# Editing an antibody against a bacterial DUF4242 protein

The target is a bacterial DUF4242 domain-containing protein, possibly just one domain of it.

Target sequence: MPKFLTFHCEPEKTWEKLEEAYKQLAKETTAVWIRTYYQREKGRRICEWDAPSEESIIVIFKRMCITWEEILSVEEILPMRWR

The binder is an antibody Fv with a heavy chain (HC) and a light chain (LC), each numbered sequentially.

Starting design: VH: EVQLVQSGPELKKPGASVKVSCKASGYTFTEYLINWVRQAPGQGLEWMGWINGNSGMTTYADDFKGRFVFSLDTSVSTAYLQISSLKAEDTAVYYCERYPPDDNWGQGTLVTVSS VL: DIQVTQSPSSLSASVGDRVTITCITSTDVKSFLNWYQQKPGKVPKLLISGASTLQPGVPSRFSGSGSGTDFTLTISSLQPEDVATYYCLQYYSMTDTFGQGTKVEIK

Backbone model:
Amino acid sequence: MPKFLTFHCEPEKTWEKLEEAYKQLAKETTAVWIRTYYQREKGRRICEWDAPSEESIIVIFKRMCITWEEILSVEEILPMRWR
Amino acid sequence: EVQLVQSGPELKKPGASVKVSCKASGYTFTEYLINWVRQAPGQGLEWMGWINGNSGMTTYADDFKGRFVFSLDTSVSTAYLQISSLKAEDTAVYYCERYPPDDNWGQGTLVTVSS
Amino acid sequence: DIQVTQSPSSLSASVGDRVTITCITSTDVKSFLNWYQQKPGKVPKLLISGASTLQPGVPSRFSGSGSGTDFTLTISSLQPEDVATYYCLQYYSMTDTFGQGTKVEIK
């Protein structure tokens, strides 16, 4: 399944609102949220997804009222491949 | 207080263009989507599309792909709807709405297209 | 785009009557359906979000139910101030779709 990174800057969004969103994200089955790296002080997040398409992620963000700066289709390169 | 204030009414001839503005205040503009909704006189609501207040990404309903273009100026927290090659059937009130749907609509902009 | 069929297109009822309005979607939209009220010359007002969540300040005589493809807005006891056109909106897909509206009048 293709891998995506999504980039967000939402400085006014509280942890309580994000936690509500994460509870719903965890239930999604078409696009699978893997993890989020959160820089709390600036409200910046990088989310990792396994999903069939960029659109399948965008529709989730729309329903949940999440804006995004950018979505990148990526390949994962792990050092374990050479260890 | 969240407000969306739209530009004033427009009277245009067929073939002209119009640009409707929707100025937002009272919230962080880049954390929300903006919907555009049309209502022709005596008719129902038509959803036109949305624009992402952060990335500027747009999505249009099928009937609004072509002559209708959404844009942003985030420096003044303003969304725009541009309609080109105006036709008589474009006569309508055009609304902006903040998404998520939490009851924040602009007051509407009447665009009248007549010869 | 997902099709949304709203019924009836208009109705006339007496004060105190129970009024029901239905929306049927062409595909499963889960609970991603809103109800709006629009009075003549006014902007639309959100009544119900997520199929069943009553918005702050909306009278408790309004309720929403349903999921999937079949949705209902109910006014348990119609009041004179409820004269308006009501719309549902699905927001499940990339594009939203309004129902065509239901005009409610007092007879």

The structures here are computed, so every effect on binding is a prediction and not a measurement.

The starting design straddles a target helix and the loop after it. On the helix, K62 forms a salt bridge with LC D96, R63 lies against LC F32 and Y92, and I58 meets HC W50, HC M57 and LC M94. CDR-H2 follows the target's W68 and E69, while CDR-H1 reaches another loop at E10 and E12.

## Trial 1: HC S55N

Problem: HC S55, in CDR-H2, rests against the target's E69. Is the S55N variant a weaker or stronger partner?

Solution: Stronger, the prediction says, and it becomes the current lead. N55 keeps the E69 contact and hydrogen-bonds to the target's W68 backbone, which its longer amide side chain probably reaches more easily.

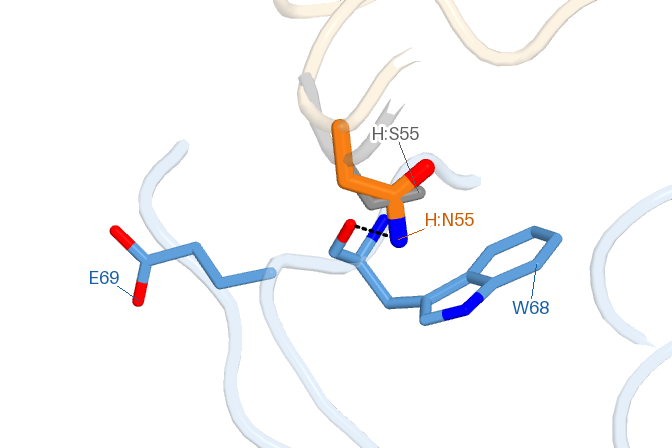
HC S55N beside target W68 and E69, with the old side chain gray, the new one orange and target residues blue. These views use one predicted model apiece and draw its polar contacts as dashes; the description keeps to bonds found in a majority of the models.

## Trial 2: HC T28S

Problem: HC T28, in CDR-H1, touches the target's E12. What consequence does T28S have for binding?

Solution: Essentially none is predicted, and the current lead stays. Serine still touches E12, suggesting that threonine's methyl group adds little.

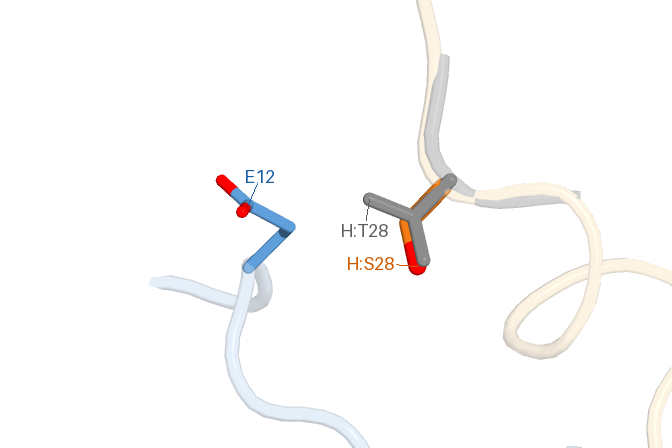
HC T28S beside target E12.

## Trial 3: HC L33Y

Problem: HC L33, in CDR-H1, leans on the target's K62. What is the call on L33Y: keep, cut or indifferent?

Solution: Cut; predicted binding worsens. Tyrosine extends along target C65 through W68 and hydrogen-bonds to the I66 backbone. However, HC W50 and N52 lose their hold on W68, so in these surroundings the ring may cost its neighbors more than it adds.

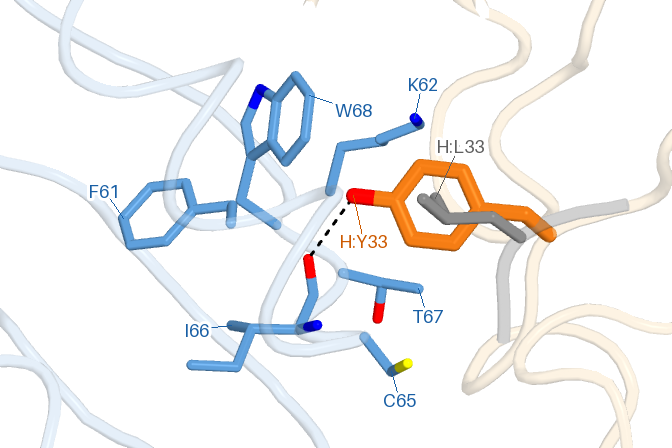
HC L33Y with target K62 and C65 through W68.

## Trial 4: HC Y99H and LC S93G

Problem: HC Y99, in CDR-H3, contacts the target's K62 and C65. LC S93, in CDR-L3, hydrogen-bonds to K62 through its backbone. Do Y99H and S93G together weaken the interaction?

Solution: No, the modeled interaction tightens, and both edits enter the current lead. H99 lies against K62 and hydrogen-bonds to its backbone, while G93 preserves a bond that needs no side chain. Smaller residues may fit better here, though neither edit can be credited alone.

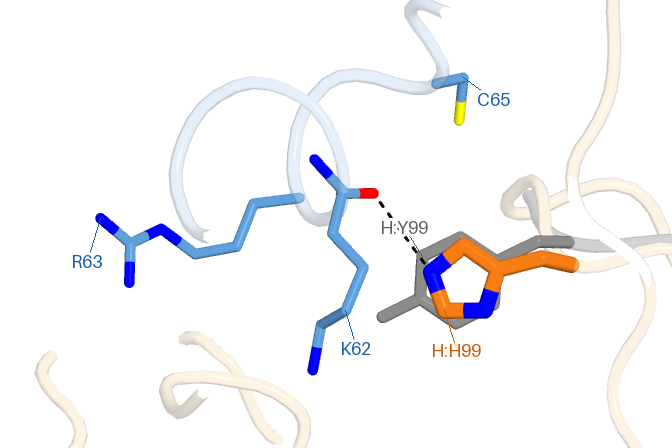
HC Y99H with target K62, R63 and C65.

## Trial 5: HC E31F

Problem: HC E31, in CDR-H1, touches the target's E10 and E12 and hydrogen-bonds to the E12 backbone. Does E31F reduce affinity?

Solution: Yes, predicted affinity falls, so E31 stays. F31 meets target P11 and makes a backbone hydrogen bond to T67, but the E12 contacts disappear, including that of HC T28. A nonpolar ring cannot accept hydrogen bonds as glutamate does, which likely explains the loss.

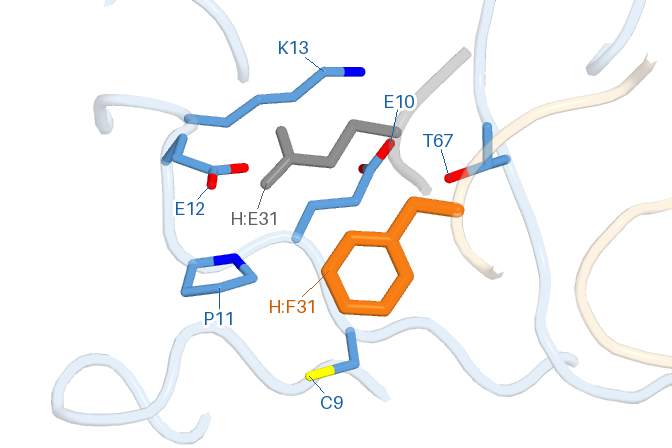
HC E31F with target C9 through K13 and T67.

## Trial 6: HC L33Y

Problem: HC L33 still leans on the target's K62, but the current lead now carries HC H99 and LC G93. Does L33Y make a weaker or stronger partner here?

Solution: Stronger, by prediction, and Y33 joins the current lead. It contacts target K62, C65, I66 and T67 and hydrogen-bonds to the I66 backbone. HC W50 again loses W68, but HC N55 now touches it. The reversal from trial 3 shows that context matters; perhaps the smaller H99 leaves room for the ring.

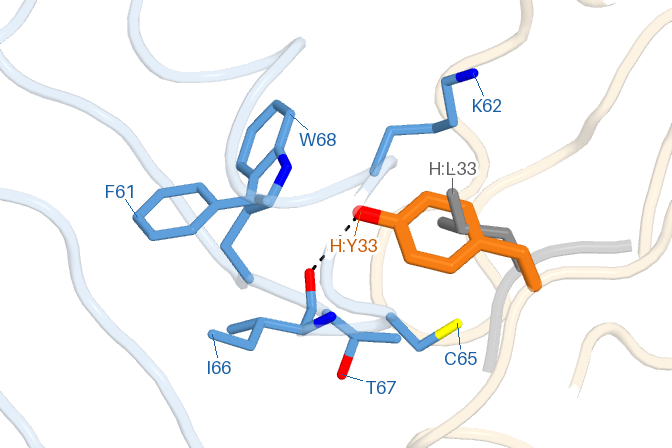
HC L33Y with target K62 and C65 through W68.

## Trial 7: HC N52F and LC Y92Q

Problem: HC N52, in CDR-H2, touches the target's T67. LC Y92, in CDR-L3, lies against R63 and bonds to it through the backbone. What consequence do N52F and Y92Q have?

Solution: Predicted binding becomes much weaker, and both are dropped. F52 touches T67 and W68, but HC T30 and E31 lose hydrogen bonds to the target. Q92 keeps only the backbone bond. Crowding beside CDR-H1, loss of the ring against R63, or both could be responsible.

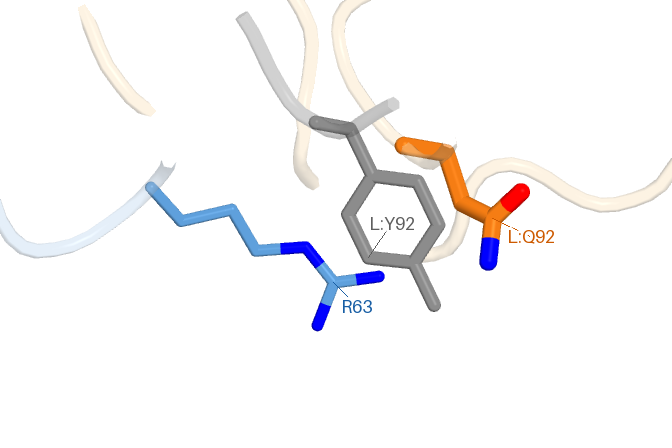
LC Y92Q beside target R63.

## Trial 8: HC N54R and LC G93L

Problem: HC N54, in CDR-H2, hydrogen-bonds to the target's C9 backbone and touches W68 and E69. LC G93 makes its backbone bond to K62. Keep, cut or indifferent on N54R with G93L?

Solution: Cut; computed binding is far worse. The antibody settles in a different position, and neither new residue holds a lasting contact. Either larger side chain may be too bulky for a site that approaches the target so closely.

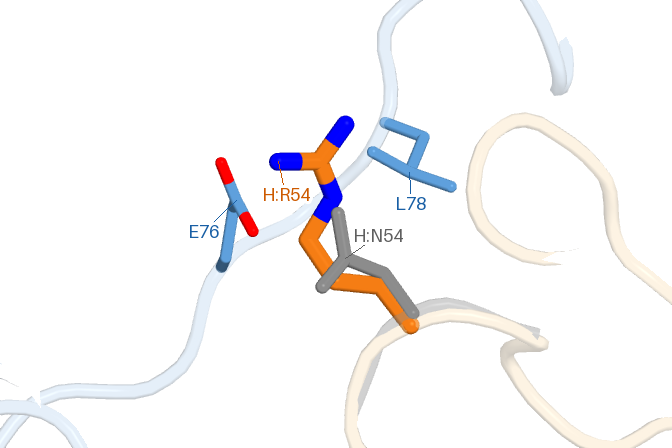
HC N54R with target E76 and L78, the old binder laid onto the new pose.

## Trial 9: HC Y32D, HC N54E and LC D96K

Problem: HC Y32, in CDR-H1, grazes the target's T67, and HC N54 contacts C9, W68 and E69. LC D96, in CDR-L3, pairs with K62. Do Y32D, N54E and D96K weaken the interaction?

Solution: Yes, severely in the prediction, so the current lead stands. No reliable binding arrangement emerges. D96K would face K62 with another positive charge, and N54E would put an acid near E69. Both are plausible causes, but the trial does not separate the edits.

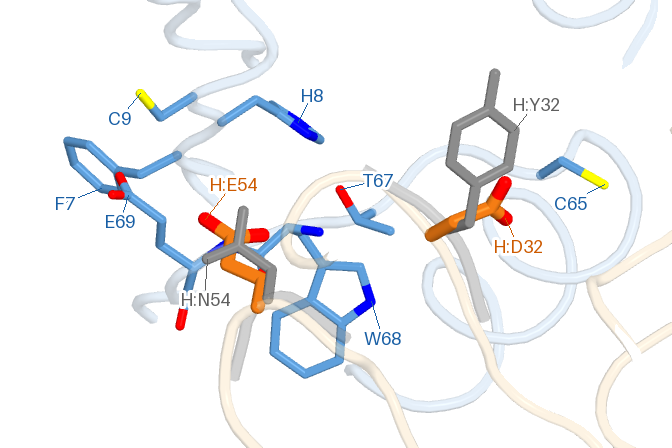
HC N54E and Y32D, laid onto the earlier design's pose, with target C9, T67, W68 and E69.

## Trial 10: HC N55Y

Problem: HC N55 touches the target's W68 and E69 and hydrogen-bonds to the W68 backbone. Does N55Y reduce affinity?

Solution: Yes, expected affinity drops sharply, and N55 stays. The antibody moves, leaving Y55 without a stable contact. With serine apparently too short and tyrosine too bulky, this position seems to suit a compact amide.

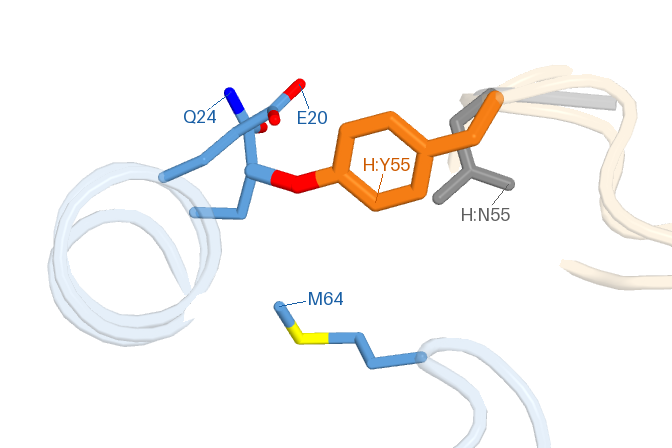
HC N55Y with target E20, Q24 and M64, the old binder laid onto the new pose.

## Trial 11: LC D96F

Problem: LC D96 forms the salt bridge with the target's K62. Is the D96F variant a weaker or stronger partner?

Solution: Far weaker, it is predicted, and the edit is discarded. The antibody cannot be placed with any certainty. This lone edit suggests that K62 needs its acidic partner, although the ring's bulk may also hurt.

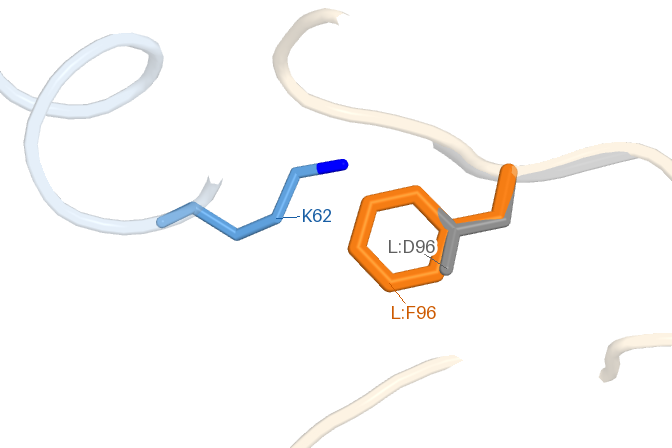
LC D96F, laid onto the earlier design's pose, beside target K62.

## Trial 12: HC E31K

Problem: HC E31 touches the target's E10 and E12 and hydrogen-bonds to the backbone of E12 and K13. What consequence does E31K have?

Solution: Modeled binding becomes weaker, so E31 remains. K31 gains a salt bridge with E12 but gives up the backbone bonds, and HC T30 loses its bond to T67. As with phenylalanine, the likely problem is that lysine cannot accept those hydrogen bonds.

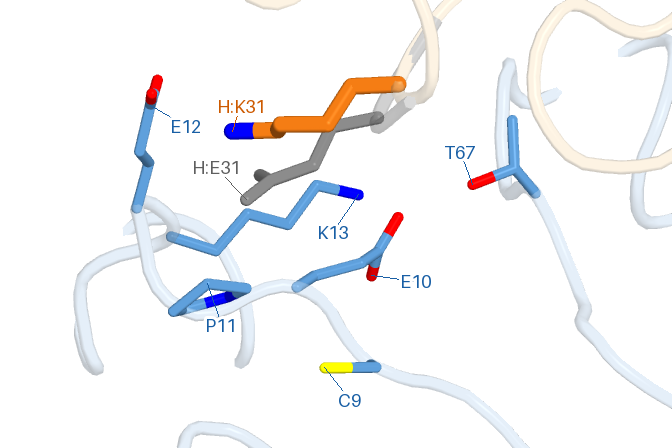
HC E31K with target C9 through K13 and T67.

## Trial 13: LC F32E

Problem: LC F32, in CDR-L1, lies against the target's R63. Is F32E a keep, a cut or indifferent?

Solution: Cut; binding is predicted to worsen. Glutamate touches R63 but forms no salt bridge. A flat aromatic face probably supports this arginine better.

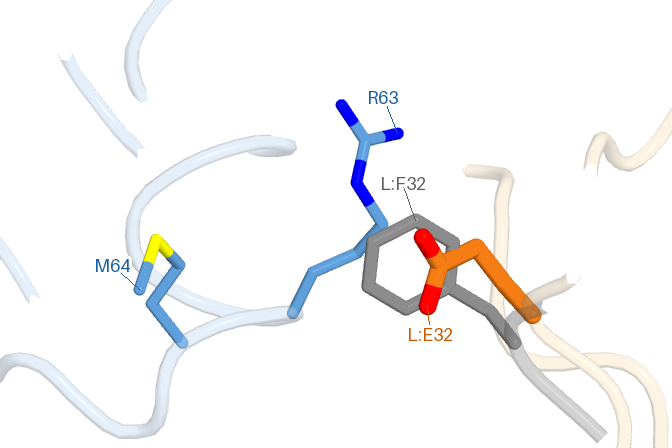
LC F32E with target R63 and M64.

## Trial 14: HC Y33L, HC N55S and LC G93S

Problem: HC Y33 spans the target's K62 and C65 through T67, HC N55 contacts W68 and E69, and LC G93 bonds to K62. Does restoring the starting residues with Y33L, N55S and G93S weaken the interaction?

Solution: Yes, the computed interaction weakens, and the current lead holds. L33 reaches only K62, S55 just brushes W68 and E69, and S93 keeps the backbone bond. HC W50 and N52 regain W68, which apparently does not offset the lost bonds to the I66 and W68 backbone.

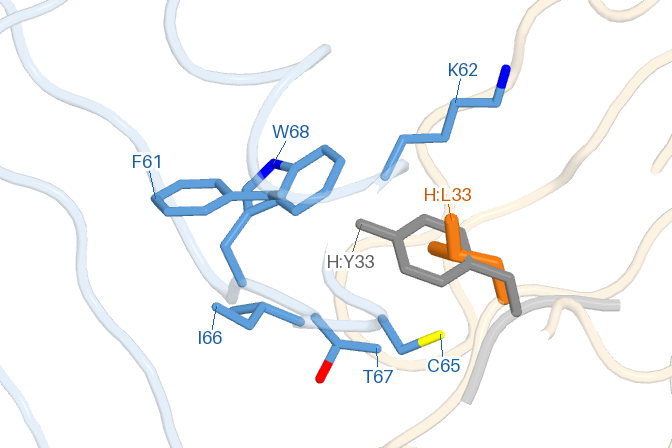
HC Y33L with target K62 and C65 through W68.

## Trial 15: LC F32D

Problem: LC F32 still supports the target's R63. Does F32D reduce affinity?

Solution: Yes, predicted affinity declines, and F32 stays. The short aspartate hardly reaches R63. Both acids fall short here, suggesting that surface contact matters more than opposite charge.

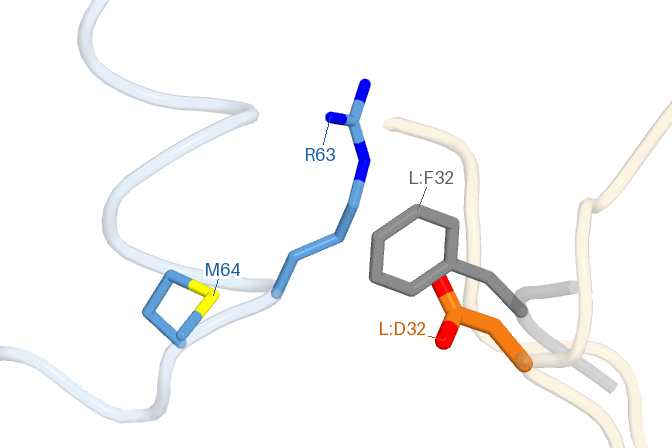
LC F32D with target R63 and M64.

## Trial 16: HC Y32D, HC M57K and HC T58P

Problem: HC Y32 grazes the target's T67. In CDR-H2, HC M57 touches I58 and W68, while HC T58 has no lasting contact. Do Y32D, M57K and T58P make a weaker or stronger partner?

Solution: Stronger, by prediction, and all three enter the current lead. K57 stays against W68 and forms a salt bridge with target E54, and HC D102 gains one with target K17. D32 only skims C65 and T67, and P58 stays clear. The new charge pairs may explain the gain, but no edit is tested alone.

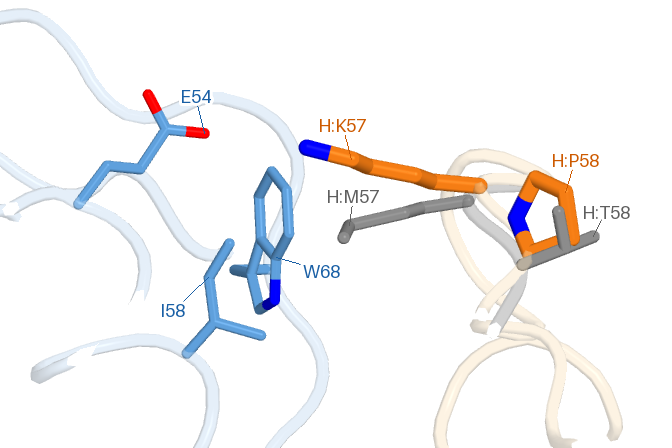
HC M57K and T58P with target E54, I58 and W68.

## Trial 17: LC T95F

Problem: LC T95, in CDR-L3, has no persistent contact with the target. What consequence does T95F have?

Solution: Virtually none is expected, and the current lead stays. Neighboring LC M94 picks up target E55, but F95 makes no lasting contact, which probably explains the tolerance.

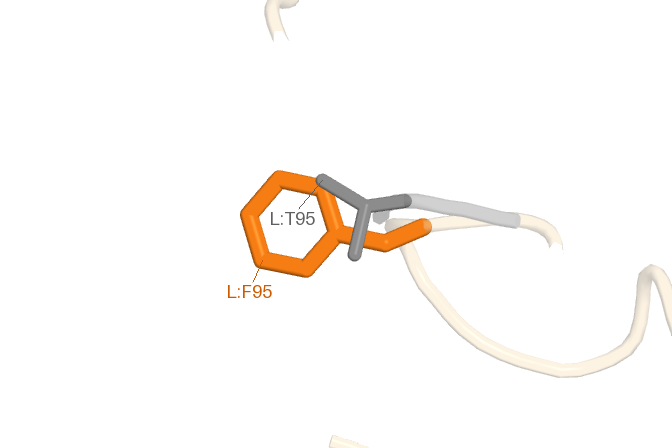
LC T95F, with no target residue close enough to draw.

## Trial 18: LC F32Y and LC Y91D

Problem: LC F32 and LC Y91, the latter in CDR-L3, both touch the target's R63. Keep, cut or indifferent on F32Y with Y91D?

Solution: Indifferent; predicted binding is about level, and neither is adopted. Y32 keeps a ring against R63, while D91 trades that contact for a backbone hydrogen bond to K62. The changes may be individually mild or may offset each other.

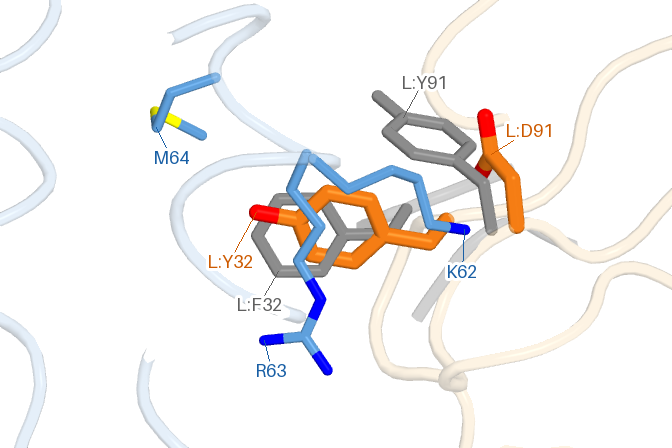
LC F32Y and Y91D with target K62, R63 and M64.

## The final design

The best design comes from trial 16 and carries HC Y32D, L33Y, S55N, M57K, T58P and Y99H, plus LC S93G. It is predicted to bind far better than the start, with a confidently modeled interface.

Final design: VH: EVQLVQSGPELKKPGASVKVSCKASGYTFTEDYINWVRQAPGQGLEWMGWINGNNGKPTYADDFKGRFVFSLDTSVSTAYLQISSLKAEDTAVYYCERHPPDDNWGQGTLVTVSS VL: DIQVTQSPSSLSASVGDRVTITCITSTDVKSFLNWYQQKPGKVPKLLISGASTLQPGVPSRFSGSGSGTDFTLTISSLQPEDVATYYCLQYYGMTDTFGQGTKVEIK

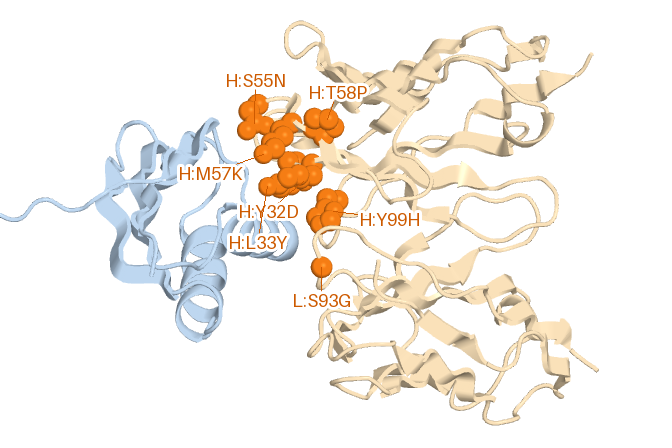
The whole final complex, with the target pale blue, the binder pale orange and side chains that differ from the start as orange spheres.

## What this target wants

On the target's helix, the predictions favor an acid at LC 96 to pair with K62, and aromatic rings at LC 32 and probably LC 92 against R63. HC W50 and LC M94 supply nonpolar contact with I58.

Elsewhere they favor hydrogen bonds to the target's backbone: HC E31 to E12 and K13, HC Y33 to I66, and asparagines at HC 52, 54 and 55 to C9, W68 and E69. Y33 helps only in the design carrying HC H99 and LC G93. HC K57 offers a salt bridge to E54, though its benefit is seen only alongside other edits.

The predictions argue against removing the acid at LC 96, putting acids at LC 32, replacing HC E31 with phenylalanine or lysine, and adding bulk at HC 55 or possibly HC 52, HC 54 and LC 93. An opposite charge alone is not enough when it costs a well-placed ring or a backbone hydrogen bond.